# Antibody Fv variants against the enamine deaminase RidA

The target was the enamine deaminase RidA (YjgF/YER057c/UK114 family) from Pseudomonadota.

Target sequence, its residues cited without a prefix: MTITRFPYEGLGRCEAVVSNGLVYAVATDPQNADGILAQTKNALDELRRILEKAGSGKPGLLQATVYLNNITQKSEMDAIWIDWIGPEKNWPQRACVGVDLDKGCLIEIVVTAKVLRSLGE

Starting Fv, numbered sequentially along each of its heavy (H:) and light (L:) chains: VH: QVQLVQSGAEVKKPGASVKVSCKASGYTFTNYEMNWVRQAPRQGLEWMGMIIPLLGITRYAQKFKDRVTMTRDTSTSTVYMELSSLRSEDTAVYYCARGGDAGLDLALAYWGQGTLVTVSS VL: DIVMTQTPLSLSVTPGQPASISCRSSESLYDPHAPIELYWYLHKPGQPPQLLIYLVSNRYSGVPDRFSGSGSGTDFTLKISRVEAEDVGVYYCMQASPLSSTFGGGTKVEIK

Modelled complex:
């Protein structure tokens, strides 16, 4: 049994951890783009990169929590999410909640996913 | 100031296609959704569909999904609505309408001047 | 697609008198975690439609306080406390979602 940790620029946290066939990951918009549509797109692009690096992907998603700086923008986020997540076989359990986020950050996504292929151990 | 300026009136024969343009100014084009709404003579408003210009994501009303195509050109801040296989009942004024500011994205807050499309033999 | 049914189809009102317009959806619009996406528009002849009420009950910028919206679930109402000549036109409710939007059939308001 091994815990694999995927580095992040910040101290004290990883962008992803893999253990017991599960991926625990978090993503935001690394570009800090203007507006919820752009930030959602970029956060989801980042999430896909992290999941693939960890041996997973959209079909492996189990649970997602979407944090929005302004919950009134949920429908705008959903317009991007629905297109991104695709067919029903990819749909995770999901909660979407409004909460204060770091300055300039409009969305943060925390997921649990199943590893879809071995990472070579 | 938000402005939506549509292309001019068109006369078409049954079976043809029409492509109406909507040029946006006064805001960041890729931060907002664009909708198309029509009104036939003595009829109510009909929502036809929408496009998210940032990604080209489209959603169409069931009635129009097989005949309508919405596209955009981000370099000219312009969206297009093309309706094919025209029939006499497609004679209508066609409007583009932008979503509202934050929290009101699904509202139709800003409207173009309308484009009359006449379908006759 | 959700069907929106408006009543009445037309309304002839003496100036200064109230008017009430009903809008019923084919499915509940209730969402425990988000506002109800229900809107009212006024379409005057020769002009594009204009937004009056957003999210059931909120007046859009510049809309007089004689306009009010209410409702929940499947039943929604627009009220005009005192109809004025400038209020003549066709009123539409609209429900909206990230996938689609649907207008009601419209209610024509005229002055007697």
């Amino acid at each position: 049994m091994t815990i694999t940790r995927f580095p992040y620029e910040g101290l004290g946290r990883c962008e992803a951890v893999v253990s017991n066939g599960l991926v625990y990951a978090v993503a935001t918009d690394p570009q800090n783009a203007d507006g919820i549509l752009a930030q959602t797109k970029n956060a989801l692009d980042e999430l896909r990169r992290i999941l693939e690096k960890a041996g997973s992907g959209k079909p492996g998603l189990l649970q997602a929590t979407v944090y929005l700086n302004n919950i009134t923008q949920k429908s705008e986020m959903d317009a991007i999410w629905i297109d991104w997540i695709g067919p029903e076989k990819n749909w995770p359990q999901r909660a979407c909640v409004g909460v204060d986020l770091d300055k300039g950050c409009l969305i943060e996504i925390v997921v649990t996913a199943k590893v879809l292929r071995s990472l070579g151990e | 100031q938000v402005q939506l300026v549509q292309s001019g009136a068109e006369v078409k024969k049954p079976g043809a296609s029409v492509k109406v343009s909507c040029k946006a100014s006064g805001y960041t084009f890729t931060n907002y959704e664009m909708n198309w709404v029509r009104q036939a003579p003595r009829q109510g408003l009909e929502w036809m569909g929408m496009i998210i210009p940032l990604l080209g994501i489209t959603r169409y009303a069931q009635k129009f999904k097989d005949r309508v195509t919405m596209t955009r050109d981000t370099s000219t801040s312009t969206v297009y609505m093309e309706l094919s296989s025209l029939r006499s009942e497609d004679t209508a004024v066609y409007y583009c309408a932008r979503g509202g500011d934050a929290g009101l994205d699904l509202a139709l807050a800003y409207w173009g001047q309308g484009t009359l499309v006449t379908v006759s033999s | 697609d959700i069907v929106m049914t408006q009543t009445p189809l037309s309304l002839s009102v003496t100036p200064g008198q109230p008017a009430s317009i009903s809008c019923r959806s084919s499915e509940s619009l209730y969402d425990p975690h988000a506002p109800i996406e229900l809107y009212w528009y006024l379409h005057k002849p020769g002009q594009p439609p204009q937004l009056l009420i957003y999210l059931v009950s909120n007046r859009y910028s510049g809309v007089p306080d004689r306009f009010s919206g209410s409702g929940s679930g499947t039943d929604f109402t627009l009220k005009i406390s005192r109809v004025e000549a400038e209020d003549v036109g066709v009123y539409y409710c609209m429900q909206a979602s990230p996938l689609s939007s649907t207008f009601g059939g419209g209610t024509k308001v005229e002055i007697k």

All structures and changes in binding described here were computed, not measured.

## The heavy-chain loops near Thr72 and Glu76

In trial 1, H:p.Ile52Phe with H:p.Gly103His decreased the predicted affinity relative to the starting Fv, the first reference. H:Ile52 had rested on target Ala79 and Ile80, while H:Gly103 had grazed Thr72, Gln73 and Glu76. The variant could not be placed reliably. Crowding was plausible, since both residues grew, but neither mutation was tested alone.

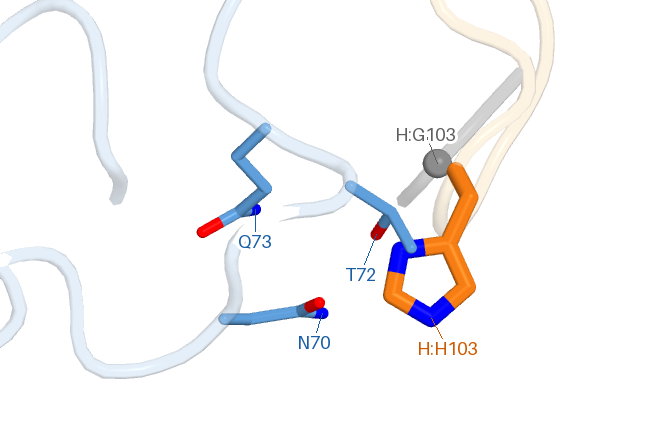
H:p.Gly103His near target Asn70, Thr72 and Gln73, with the variant laid onto the earlier pose and the old residue in gray, the new in orange and the target's in blue. The close-ups each come from a single predicted structure, whose polar contacts are dashed; the text goes by what most predictions agree on, which may be fewer bonds.

Trial 2 modified the reference through H:p.Tyr32Val and H:p.Gly103His, and its modelled affinity fell. H:Tyr32 had only brushed Leu37, and again no dependable pose emerged. The histidine common to both losses became the suspect, although it was never isolated.

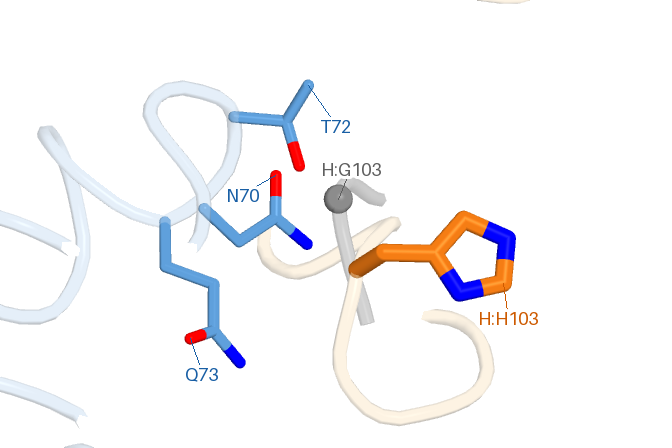
H:p.Gly103His beside target Asn70, Thr72 and Gln73.

In trial 3, H:p.Gly99Thr left the Fv a stronger predicted binder, and this became the reference. Neither glycine nor threonine made a steady target contact. Elsewhere, H:Asp105 traded its contact with the like-charged Glu76 for one with Thr72, L:Pro35 also met Thr72, and L:Glu37 gained a hydrogen bond to Ser75. Threonine probably acted indirectly, by restricting the shape of CDR-H3.

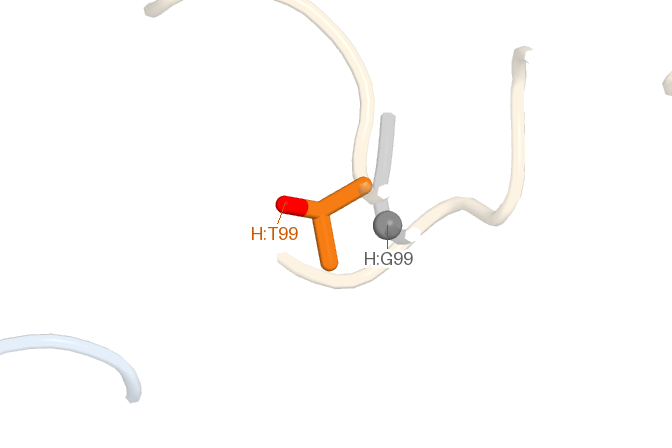
H:p.Gly99Thr, with no target residue near enough to draw.

Given H:p.Asp105Tyr in trial 4, computed binding dropped sharply. The aspartate had lain against Thr72, whereas the tyrosine variant had no trustworthy placement. There may have been too little room for an aromatic ring.

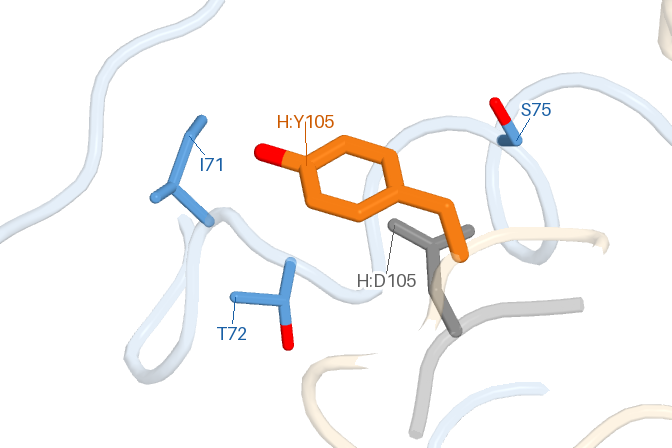
H:p.Asp105Tyr with target Ile71, Thr72 and Ser75.

## CDR-L1 and its neighbors around Lys74

The outcome of L:p.Pro35Trp with L:p.Leu99Met in trial 5 was a large loss of predicted binding. L:Pro35 had sat against Ile71 and Thr72, and L:Leu99 against Ile82. With no reliable model of the new complex, the contacts could not show which mutation mattered.

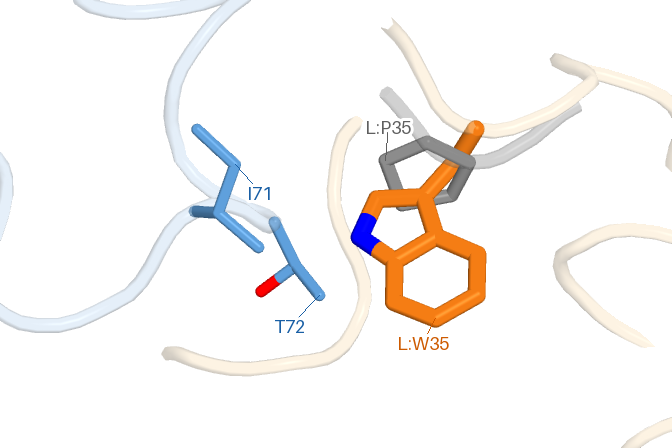
L:p.Pro35Trp beside target Ile71 and Thr72.

Trial 6 built H:p.Asp105Gly and L:p.His33Glu into the reference, giving a far stronger predicted binder, and both were carried forward. L:His33 had only skimmed Ile71, Lys74 and Cys96. The glutamate packed against Lys74, Ala95 and Cys96, forming a salt bridge to the lysine and a hydrogen bond to the Cys96 backbone.

H:Gly105 touched Thr72 and Glu76 only lightly, while L:Pro98 gained Ile82 and L:Pro35 lost Thr72. An acid beside Lys74 made chemical sense, as did one fewer near Glu76, but the two contributions could not be separated.

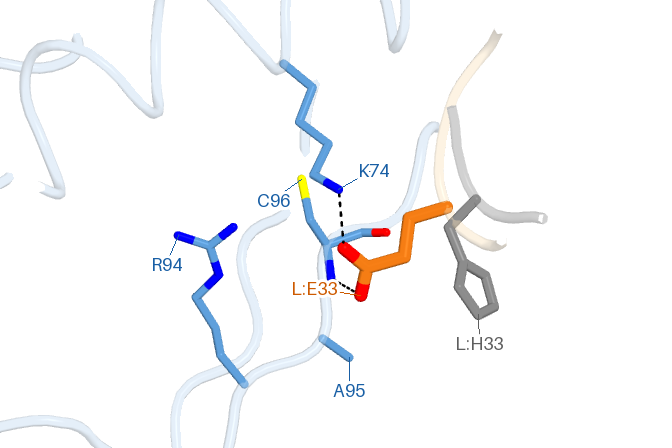
L:p.His33Glu among target Lys74, Arg94, Ala95 and Cys96.

In trial 7, H:p.Leu106His with L:p.Ala34Phe greatly decreased the expected affinity. H:Leu106 had leaned on Ser75 and L:Ala34 on Lys74, and the variant found no convincing pose. A polar ring in place of leucine, a bulky one in place of alanine, or both could have spoiled that fit.

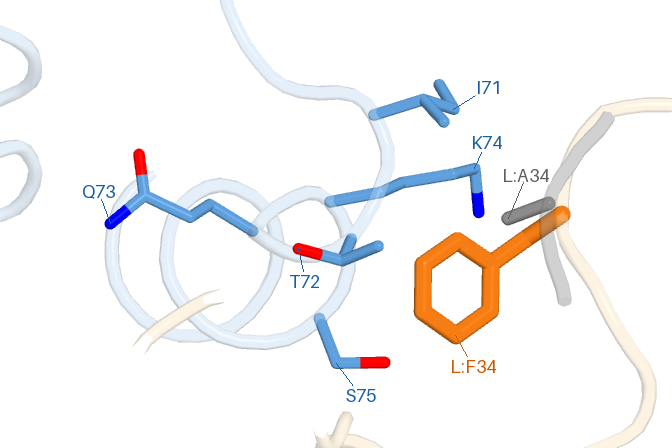
L:p.Ala34Phe along target Ile71, Thr72, Gln73, Lys74 and Ser75.

## CDR-H2 and CDR-H1 along Asp34 to Lys41

Trial 8 introduced H:p.Leu55His, and predicted affinity fell steeply. The leucine had packed against Lys41 and Ile80. In a shifted pose, the histidine instead met Val18 and hydrogen-bonded to the backbone of target Ala54. H:Ile52 lost Ala79, H:Leu54 lost Leu37 and L:Glu33 lost Ala95, suggesting that the aliphatic side chain had helped hold the whole Fv in register.

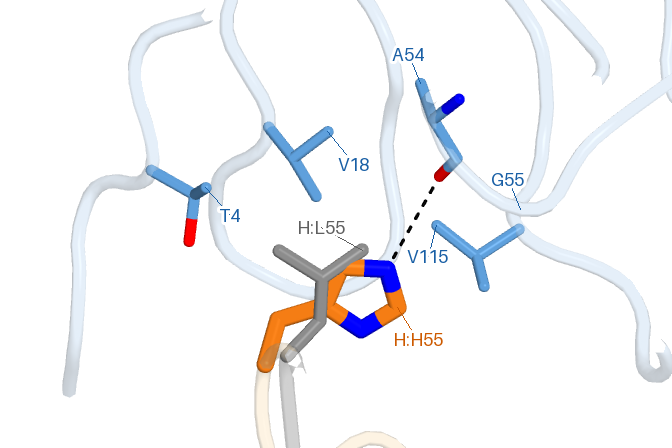
H:p.Leu55His with target Thr4, Val18, Ala54, Gly55 and Val115, the old binder laid onto the new pose.

In trial 9, H:p.Asn31Glu left the Fv about as good a binder in the prediction, and it was not kept. A hydrogen bond to Asp34 gave way to packing against Gly35, and H:Ile52 lost Ala79. That hydrogen bond therefore seemed replaceable.

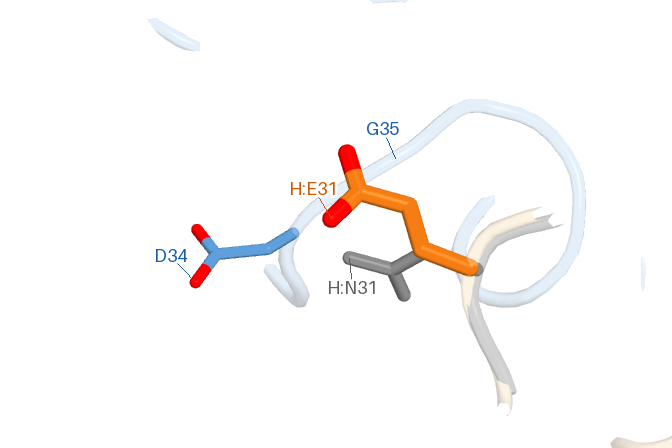
H:p.Asn31Glu beside target Asp34 and Gly35.

## CDR-H3 and CDR-L3 along Ser75 to Ile82

With H:p.Thr99Lys in trial 10, modelled binding dropped. Threonine had scarcely reached Glu76, whereas lysine packed against it and formed a salt bridge. The H:Ile52 contact with Ala79 disappeared, but that had been tolerated in trial 9, so the contacts did not explain the loss. Perhaps lysine supported the loop less well than the compact, branched threonine.

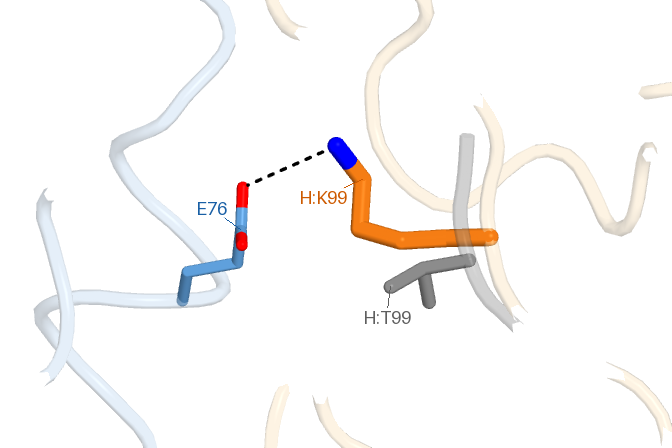
H:p.Thr99Lys with target Glu76.

The outcome of H:p.Leu106Tyr in trial 11 was a loss of predicted affinity. Tyrosine kept the leucine's contact with Ser75, hydrogen-bonded to its backbone and also reached Glu76. The added contacts could not account for weaker binding, though accommodating a larger, more polar group may have carried a cost.

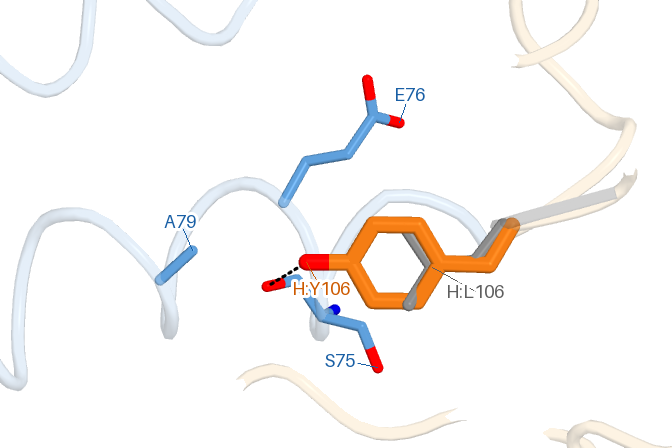
H:p.Leu106Tyr near target Ser75, Glu76 and Ala79.

The H:p.Ala107Val variant of trial 12 was predicted to be neither stronger nor weaker than the reference, which stood. Neither side chain engaged the target steadily, and the loss of the L:Glu33 contact with Ala95 had no evident cost.

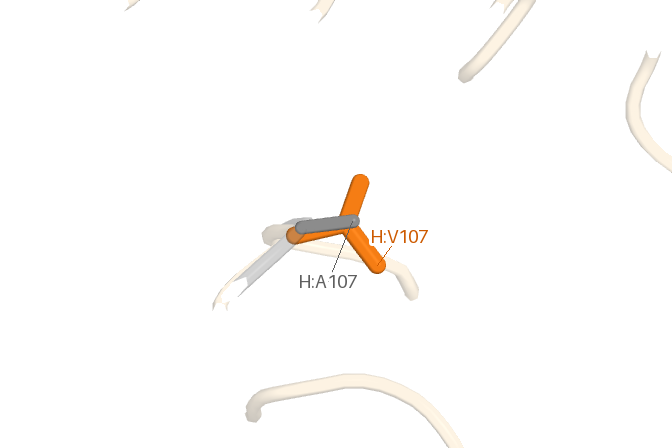
H:p.Ala107Val, with no target residue close enough to show.

In trial 13, L:p.Leu99Met did not appreciably alter the computed affinity, and leucine was retained. Methionine covered Ile82 as leucine had, as might be expected of a similarly sized hydrophobic residue. This pointed to L:p.Pro35Trp as the likelier problem in trial 5, although the reference had since changed.

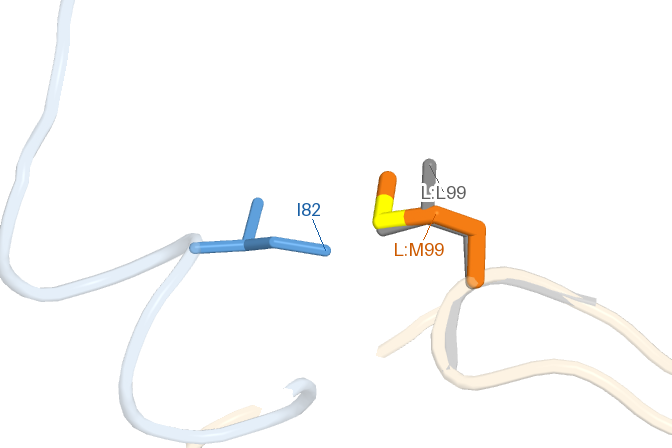
L:p.Leu99Met beside target Ile82.

Trial 14 modified the Fv through L:p.Pro98Tyr, and its predicted affinity fell. Proline had nestled against Ser75, Asp78, Ala79 and Ile82, along one face of a helix, while tyrosine held no steady contact. The small, rigid ring apparently fitted a surface that the aromatic one could not.

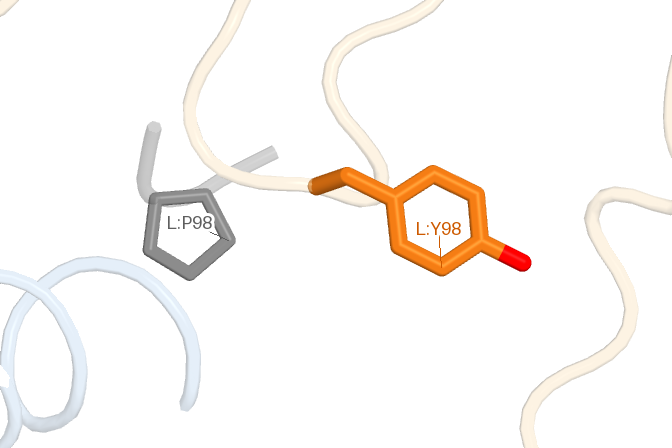
L:p.Pro98Tyr, with the old binder laid onto the new pose and no target residue near enough to draw.

## The heavy-chain loops at Leu37 and CDR-L1 at Ser75

In trial 15, H:p.Leu54Phe with L:p.Glu37Val left the Fv a far weaker predicted binder. H:Leu54 had spanned target Leu37, Ala38 and Lys41, but phenylalanine kept only the last two. Valine could not make the L:Glu37 hydrogen bond and merely brushed Ser75, and H:Ile52 lost Ala79. Either mutation, or both, could have been responsible.

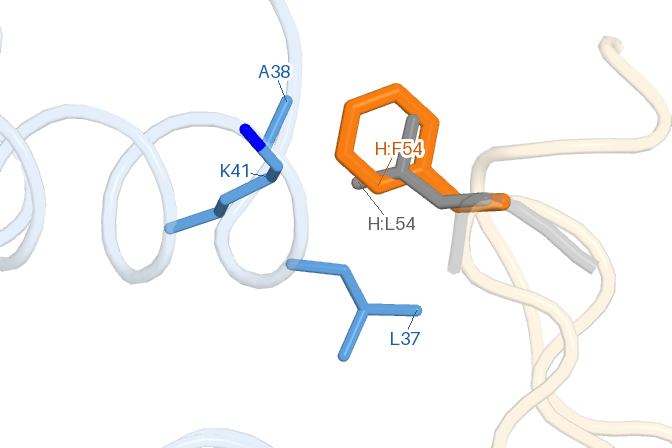
H:p.Leu54Phe with target Leu37, Ala38 and Lys41.

The H:p.Glu33Ile variant of trial 16 was the stronger binder in the prediction and became the reference. Both side chains made only glancing contact with Leu37, Glu76 and Ala79, so packing did not explain the gain. Removing a negative charge near Glu76 and two nonpolar residues may have eased repulsion or the cost of shedding water.

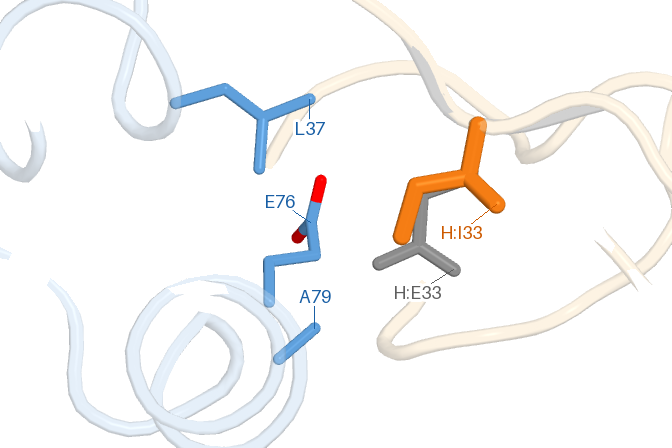
H:p.Glu33Ile near target Leu37, Glu76 and Ala79.

Given H:p.Leu54Trp in trial 17, predicted binding dropped. Like phenylalanine, tryptophan kept Ala38 and Lys41 but gave up Leu37, which H:Ile52 now touched. Branched leucine seemed to match this helical surface better than a flat ring.

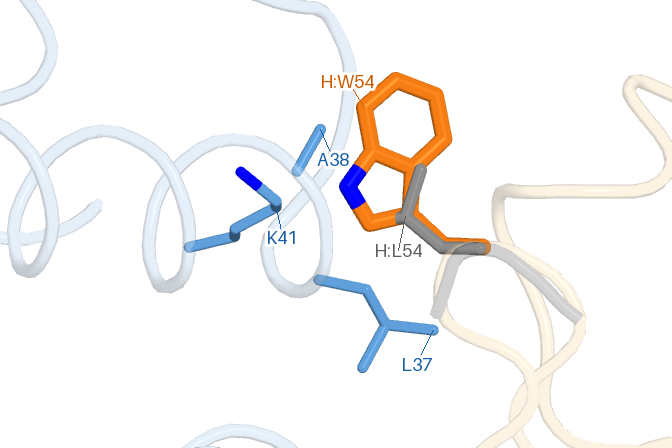
H:p.Leu54Trp with target Leu37, Ala38 and Lys41.

## The whole interface

The best design of the series carried H:p.Glu33Ile, H:p.Gly99Thr, H:p.Asp105Gly and L:p.His33Glu. It had a confidently modelled interface and was predicted to bind far better than the starting Fv.

Final sequence: VH: QVQLVQSGAEVKKPGASVKVSCKASGYTFTNYIMNWVRQAPRQGLEWMGMIIPLLGITRYAQKFKDRVTMTRDTSTSTVYMELSSLRSEDTAVYYCARTGDAGLGLALAYWGQGTLVTVSS VL: DIVMTQTPLSLSVTPGQPASISCRSSESLYDPEAPIELYWYLHKPGQPPQLLIYLVSNRYSGVPDRFSGSGSGTDFTLKISRVEAEDVGVYYCMQASPLSSTFGGGTKVEIK

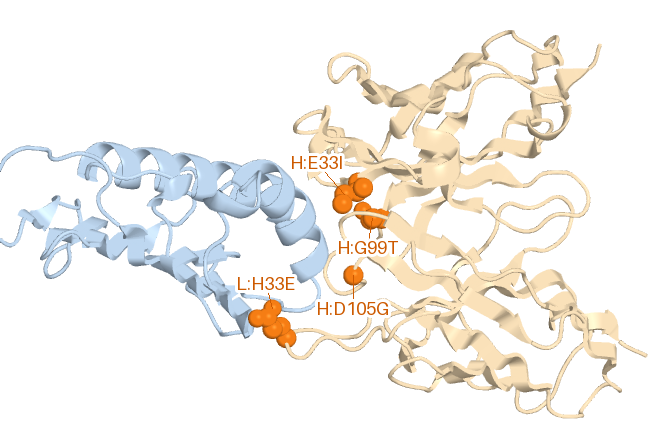
The final complex, with the target in pale blue, the binder in pale orange and side chains that differ from the start as orange spheres.

The predictions favored aliphatic side chains at H:Leu54 and H:Leu55 over the target's Leu37, Ala38, Lys41 and Ile80. Along the helix from Ser75 to Ile82 they favored H:Leu106, the compact L:Pro98, and leucine or methionine at L:99. The preferred polar contacts came from CDR-L1, where L:Asp31 and L:Glu33 paired with Lys74 and L:Glu37 hydrogen-bonded to Ser75. Near Glu76, uncharged residues fared best: isoleucine at H:33, threonine at H:99 and glycine at H:105, the last tested only alongside L:Glu33.

The predictions disfavored aromatic replacements at H:54, H:105, H:106 and L:98, histidine at H:55 and lysine at H:99, even where the new side chain added a hydrogen bond or salt bridge.